Client: How does a nanobody grip a mostly helical surface where greasy side chains sit among charged ones? My target is a Dicer dsRNA-binding fold domain-containing protein from durum wheat.

Target sequence: MTEVTNSSCFGDGDQSITNRKKLREALLRQCKELDLICHGAHWILPRYTVLPSVSDGMYHASVRLRCLDFDMSLTGGLRPTPYEAKCSAAANMILELHKKAEEQEE

Starting nanobody: QVQLVEYGGGSVQAGGYLRLSCVASGSLSSFLIVGWYRQAPGKERELVASIFGNSITKYADSVKGRFTISRDNAKNTVYLQMNSLKPEDTAVYYCAATRFFRGRKTYWGQGTQVTVSS

Predicted structure:
Amino acid sequence: MTEVTNSSCFGDGDQSITNRKKLREALLRQCKELDLICHGAHWILPRYTVLPSVSDGMYHASVRLRCLDFDMSLTGGLRPTPYEAKCSAAANMILELHKKAEEQEE
Amino acid sequence: QVQLVEYGGGSVQAGGYLRLSCVASGSLSSFLIVGWYRQAPGKERELVASIFGNSITKYADSVKGRFTISRDNAKNTVYLQMNSLKPEDTAVYYCAATRFFRGRKTYWGQGTQVTVSS
Repeated sequence: MTEVTNSSCFGDGDQSITNRKKLREALLRQCKELDLICHGAHWILPRYTVLPSVSDGMYHASVRLRCLDFDMSLTGGLRPTPYEAKCSAAANMILELHKKAEEQEE
Repeated sequence: QVQLVEYGGGSVQAGGYLRLSCVASGSLSSFLIVGWYRQAPGKERELVASIFGNSITKYADSVKGRFTISRDNAKNTVYLQMNSLKPEDTAVYYCAATRFFRGRKTYWGQGTQVTVSS
């Protein structure tokens, strides 16, 4: 997943690795963020299904969010661990909720 | 149902800073969007900054890079850090919290005056 570069192209050979670490850390926070949104709105917490990908040893997940206003399921991207796959699905659900909220805002 | 009260307004010289606070009487975490609007004399109220959930922020172009919105749900408080203030930022600033789904409803504070002198 993460490659360490020996290059000194930018004067710090770890910039690419640092960016990937920051992206992963932001992804991992998305599971907690979706729980917080649901808790604040008094919704049932999200339900996840995680499956291994048949071709690459990776995982993907779907998340279902159900309340009186809607019932949605979304799939995240392929990730190296089940937990990252869950958080990828949560991130997609958060973006969809944001999109729906913006459509109502206008 | 919920009441919002703004604090931190006042007068400051151009180039200065202010931090606005908005305290909610109820649980702020139940509102997916919270934000700050402003209205200058003779102008329509405009969005200054908003935060969706706890992480997705939006800023008016005129304040981008100078203002920072944040929320602290444990304290039921929304903040607006305003740096590098300009006379054009002079306005009444309003806190707003919006509930979505099952009908949109926005709650407004009474407003706090910010005045930036040359």

Consultant: It has to cover the nonpolar groups without stranding charges away from water. Every structure here is a model, so every binding effect is a prediction. Numbering runs sequentially along each chain, with no antibody scheme. Replacements are always in the binder, and each design builds on the best design so far.

Client: Binder Arg104, in CDR3, lies against target Gln104 and Glu105. What does R104Y do to binding strength?

Consultant: Predicted binding falls sharply, with no reliable pose. Tyrosine probably cannot stand in for a flexible, positive side chain beside that glutamate.

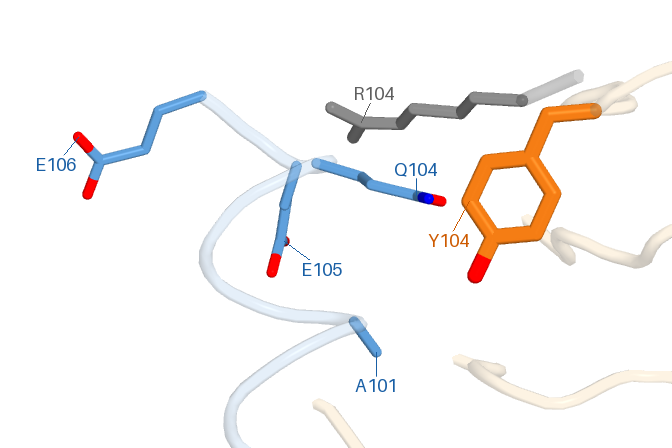
R104Y overlaid on the earlier pose near target Gln104 and Glu105, with the old side chain gray, the new one orange and target residues blue. Only one of the repeated predictions is pictured each time, with dashes for its possible hydrogen bonds; the discussion ignores those that don't recur across predictions.

Client: Binder Ile33, in CDR1, grazes target Ala101. Would I33E make the complex more or less stable?

Consultant: Much less stable in the prediction, and the binder's placement becomes uncertain. The new carboxylate may be repelled by nearby target Glu105.

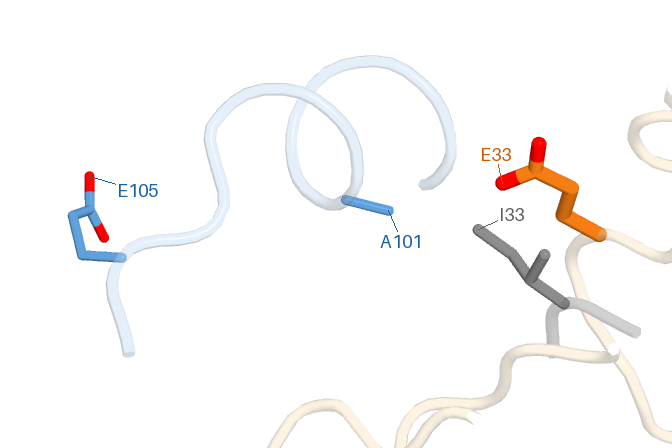
I33E beside target Ala101 and Glu105.

Client: In CDR2, binder Asn54 rests on target Glu33 and hydrogen-bonds to it through side chain and backbone, while Ser55 brushes it. Would ordering N54F+S55T give me a better binder?

Consultant: No, a worse one is predicted. Phe54 keeps the backbone bond and lies against target Glu33 and Leu36, while Thr55 skims target Gln30 and Glu33. The lost side-chain bond may matter, but either replacement could be responsible.

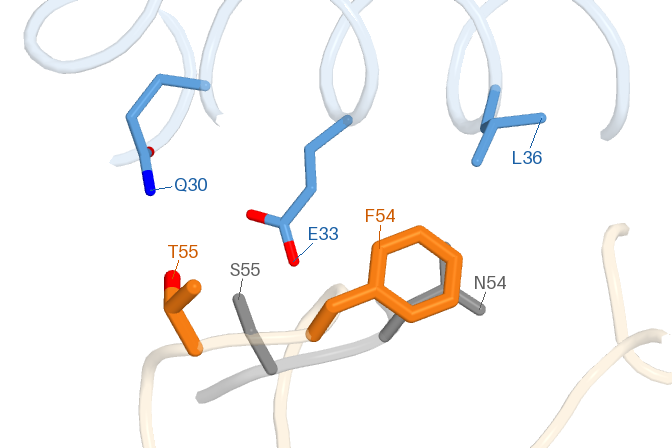
N54F+S55T with target Gln30, Glu33 and Leu36.

Client: How does N54D, at that same partner of target Glu33, affect binding?

Consultant: Modelled binding weakens greatly, and no dependable pose emerges. Aspartate keeps the shape but swaps a hydrogen-bond donor for a negative charge, which likely repels the glutamate.

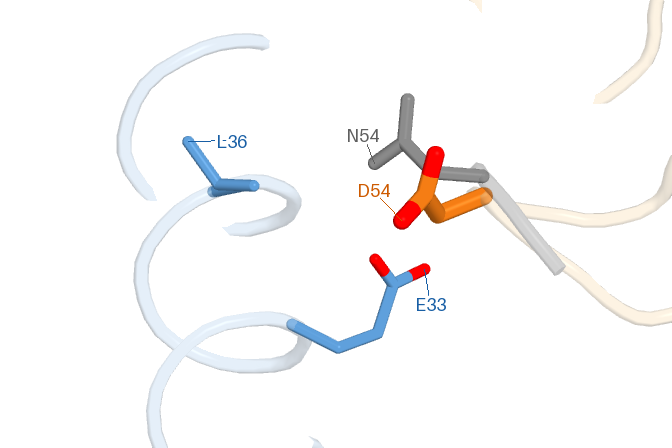
N54D overlaid on the earlier pose near target Glu33 and Leu36.

Client: Binder Ile56, in CDR2, sits against target His98. Is the complex more or less stable with I56V?

Consultant: Less stable, as computed. Valine, one carbon smaller, hardly reaches the histidine, suggesting that this contact needs the extra length.

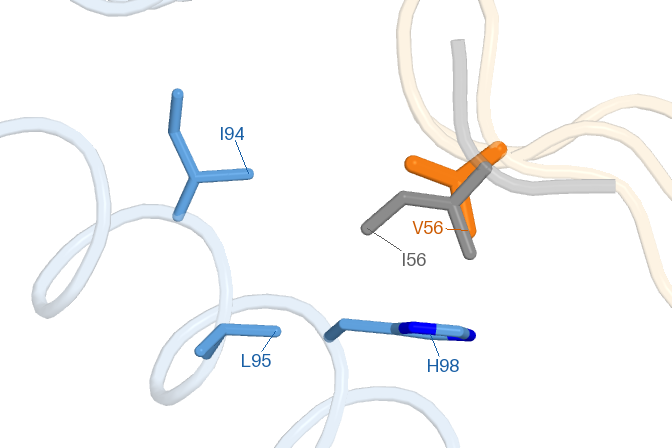
I56V near target Ile94, Leu95 and His98.

Client: Binder Leu32, in CDR1, leans on target Ile37. Would L32R be a better binder to order?

Consultant: No, it is expected to be far worse, with no settled pose. Arginine presumably forces a charge onto a hydrophobic patch.

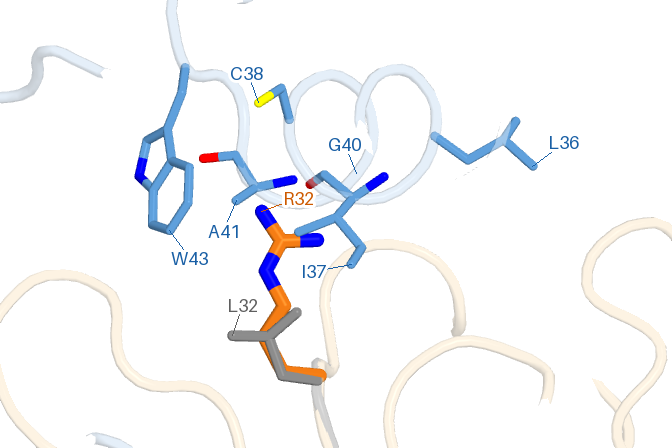
L32R overlaid on the earlier pose near target Leu36, Ile37 and Trp43.

Client: Binder Ser29, in CDR1, brushes target Gly40 and Ala41, and Ile56 contacts target His98. What is the impact of S29Y+I56D?

Consultant: Predicted strength drops steeply, and the pose is uncertain. Aspartate gives up nonpolar packing and tyrosine may crowd the helix, but their effects cannot be separated.

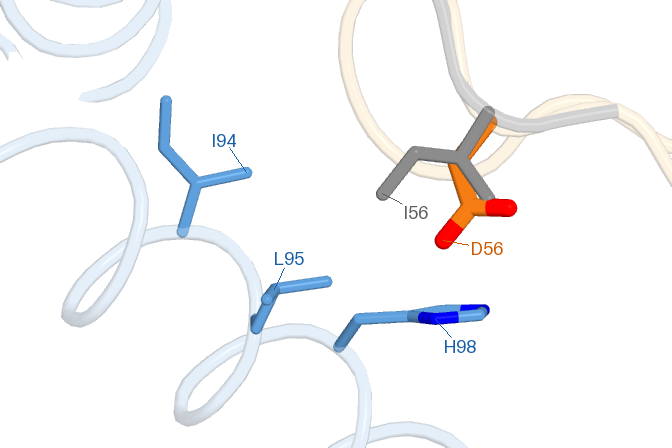
I56D overlaid on the earlier pose near target Ile94, Leu95 and His98.

Client: In CDR3, binder Phe100 contacts target Ala101 and Gln104. Phe101 nestles among target Trp43, Asp69, Phe70 and Lys100, with a backbone hydrogen bond to Gln104. Would F100K+F101P raise or lower stability?

Consultant: It greatly lowers computed stability, leaving no trustworthy pose. Two aromatic rings go at once, and proline lacks a backbone NH, so several causes are plausible.

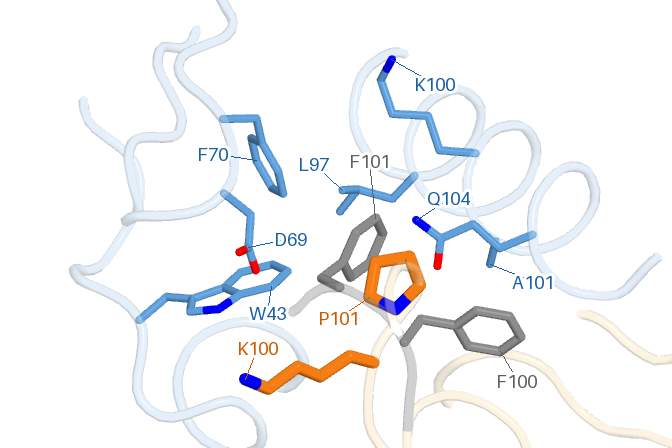
F100K+F101P overlaid on the earlier pose near target Trp43, Phe70, Ala101 and Gln104.

Client: Binder Gly103, in CDR3, makes no lasting target contact. Would ordering G103N get me a better binder?

Consultant: Yes, by prediction, and it becomes the best design so far. Asn103 makes no lasting contact either, so the contacts leave the gain unexplained. It might steady the loop.

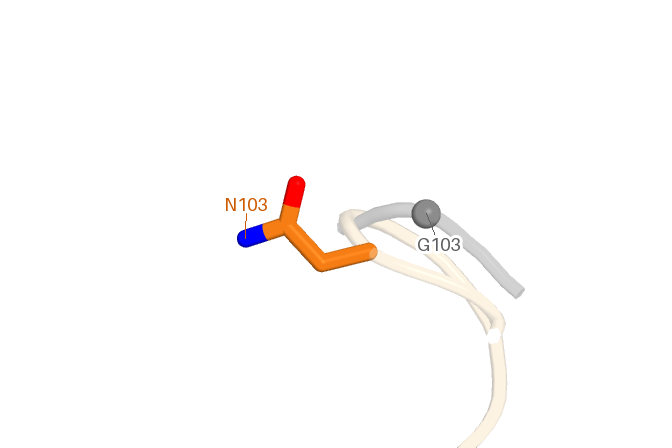
G103N, with no target residue close enough to draw.

Client: Binder Ile33 now skims target Ala101 and Glu105. How does I33R change binding strength?

Consultant: Predicted binding strengthens, so we carry it forward. Arg33 forms a salt bridge with target Glu105, and binder Ile56 gains contact with target Leu95. The charge pair probably outweighs two losses: binder Asn54's side-chain bond to target Glu33, and binder Phe100's packing against target Gln104.

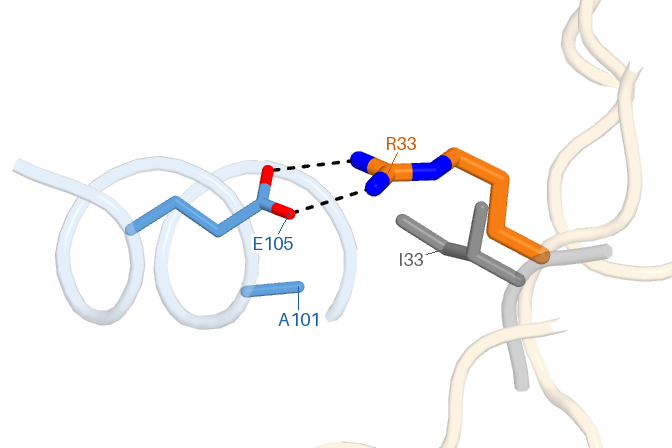
I33R beside target Ala101 and Glu105.

Client: Binder Leu32 still rests on target Ile37. More stable or less with L32I?

Consultant: About equally stable in the model, so leucine stays. Isoleucine makes the same contact, suggesting that hydrophobic character matters more here than branching.

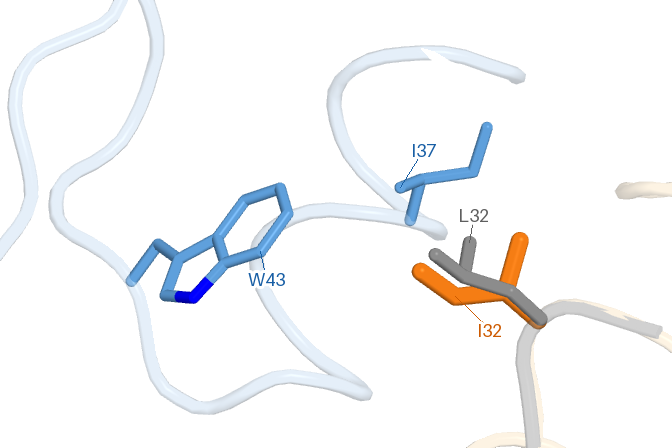
L32I near target Ile37 and Trp43.

Client: Binder Gly53, in CDR2, grazes target Glu33 and Ile37. Phe101 keeps its earlier partners and also contacts target Leu97 and Ala101. Would G53R+F101L be a better order?

Consultant: No, the prediction is far worse, without a credible pose. Arginine may not fit where glycine did, and leucine may underfill the ring's pocket. Either could be to blame.

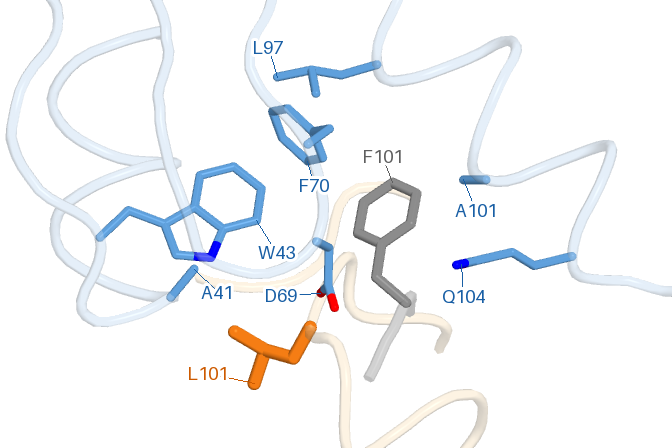
F101L near target Trp43, Phe70, Leu97 and Ala101.

Client: Next to Phe101 in that pocket, binder Arg102 lies on target Leu68 and holds target Asp69 by a backbone hydrogen bond and a salt bridge. What does F101W+R102E do to binding?

Consultant: Computed binding weakens. Trp101 keeps the pocket contacts and adds packing on target Gln104, and binder Asn54 regains its bond to target Glu33. Glu102 keeps the backbone bond but loses Leu68 and puts a negative charge beside Asp69. Repulsion is the likelier cause, though tryptophan is untested alone.

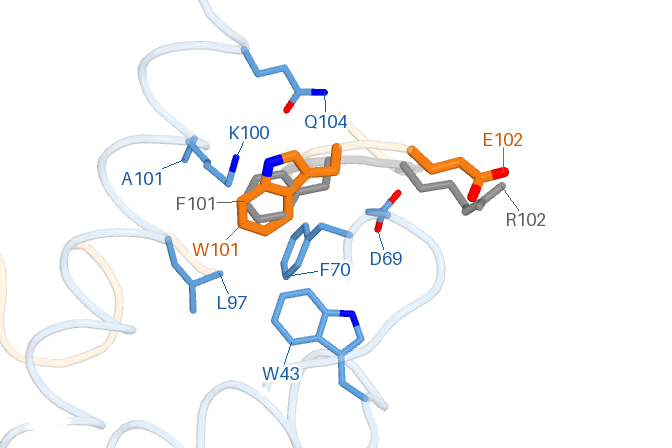
F101W+R102E with target Trp43, Asp69, Phe70 and Gln104.

Client: Binder Arg33 pairs with target Glu105. Would the complex be more or less stable with R33H?

Consultant: Less stable, the model says. Histidine, shorter and mostly neutral, holds no steady contact, and binder Ile56 loses target Leu95. Binder Asn54 bonds to target Glu33 again and both CDR3 phenylalanines pack against target Gln104, but that apparently cannot replace the salt bridge.

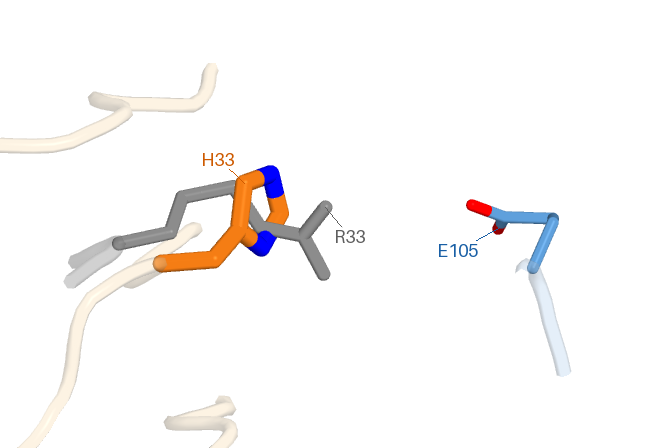
R33H near target Glu105.

Client: Binder Asn54 has just its backbone bond to target Glu33, and binder Lys105, in CDR3, has no steady contact. Would ordering N54Y+K105R give me a better binder?

Consultant: Yes, a better one is predicted, and this is now the best design so far. Tyr54 loses that bond but spreads across target Glu33, Leu36 and Ile37, while Arg105 makes no steady contact. Broader packing is a plausible reason, though the pair shares the credit. The earlier Phe54 lacked the Ile37 contact, but came with different accompanying residues.

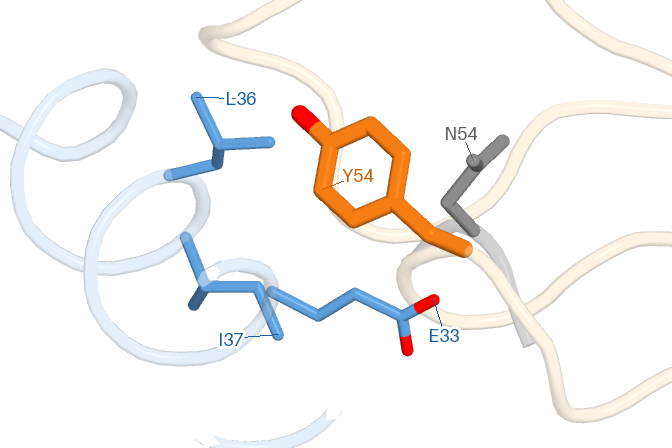
N54Y with target Glu33, Leu36 and Ile37.

Client: Binder Ser29 lightly touches target Gly40. What is the impact of S29D?

Consultant: Predicted strength is essentially unaffected, so serine stays. Aspartate touches Gly40 just as lightly, and its charge probably remains in water.

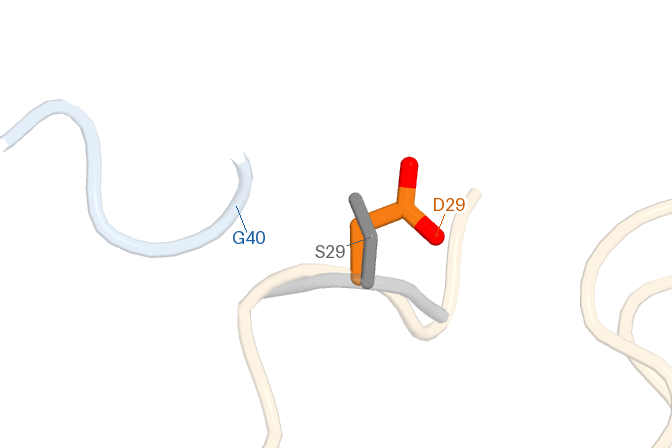
S29D near target Gly40.

Client: Binder Phe52, in CDR2, covers target Leu97, His98 and Ala101, and Ile56 also meets His98. Is the complex more or less stable with F52S+I56L?

Consultant: Far less stable by prediction, with no convincing pose. Losing the ring likely uncovers that helix face, although leucine's different shape may contribute.

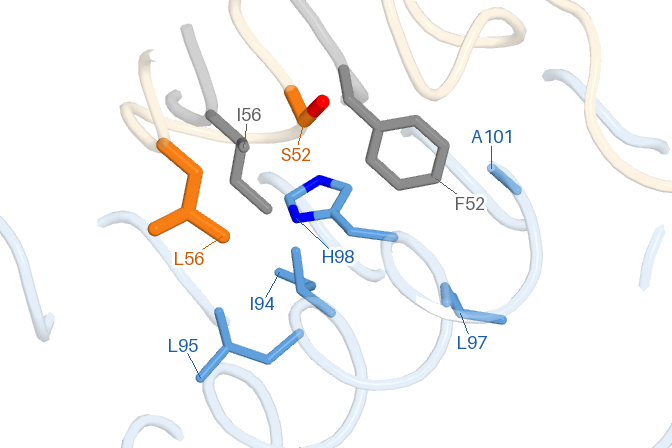
F52S+I56L near target Leu95, Leu97, His98 and Ala101.

Client: Binder Tyr54 lies across target Glu33, Leu36 and Ile37. Would Y54V give me a better binder?

Consultant: No, it is expected to be much worse. Valine touches Glu33 and restores the backbone bond, but loses Leu36 and Ile37. It seems too short to span the patch, and it lacks asparagine's polar side chain too.

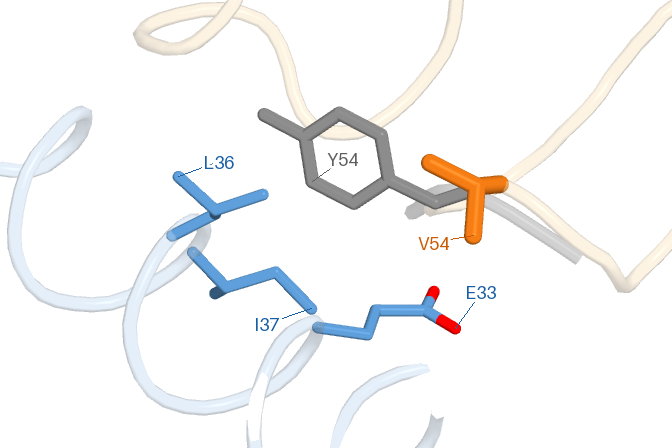
Y54V with target Glu33, Leu36 and Ile37.

Client: Which design comes out best overall, and what does this target want?

Consultant: The one carrying I33R+N54Y+G103N+K105R. It has a confidently modelled interface and is predicted to bind far better than the start.

Final nanobody: QVQLVEYGGGSVQAGGYLRLSCVASGSLSSFLRVGWYRQAPGKERELVASIFGYSITKYADSVKGRFTISRDNAKNTVYLQMNSLKPEDTAVYYCAATRFFRNRRTYWGQGTQVTVSS

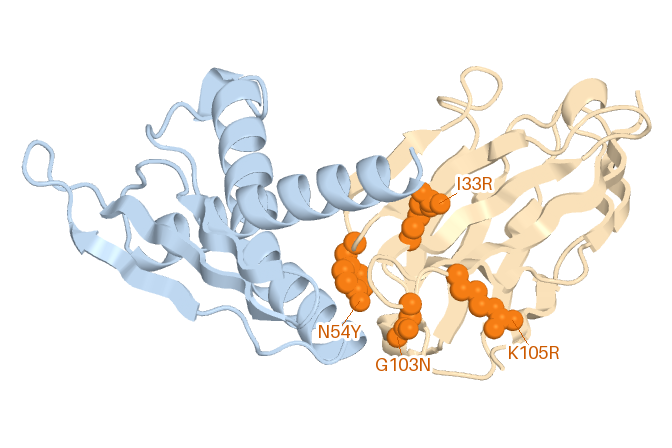
The final complex, with the target pale blue, the binder pale orange and side chains that differ from the start as orange spheres.

Consultant: The predictions favor a hydrophobic center with positive charge beside the target's acidic residues. Binder Phe101 fills the pocket around target Trp43, Phe70 and Leu97, while Phe52 and Phe100 cover the helix around target Ala101. The case for these rings rests on contacts and paired replacements. Binder position 56 favors isoleucine's reach to target His98, and position 32 takes leucine or isoleucine against target Ile37. Binder Tyr54 spans target Glu33, Leu36 and Ile37, with Ser55 hydrogen-bonding to target Gln30 and Glu33.

Arginine is favored at binder positions 33 and 104, by target Glu105, and probably at 102, by target Asp69. Binder Asn103 and Arg105 stay, though neither has a steady contact. The predictions argue against acidic side chains facing the target's carboxylates, a charge at binder position 32, and valine at binder position 54 or 56.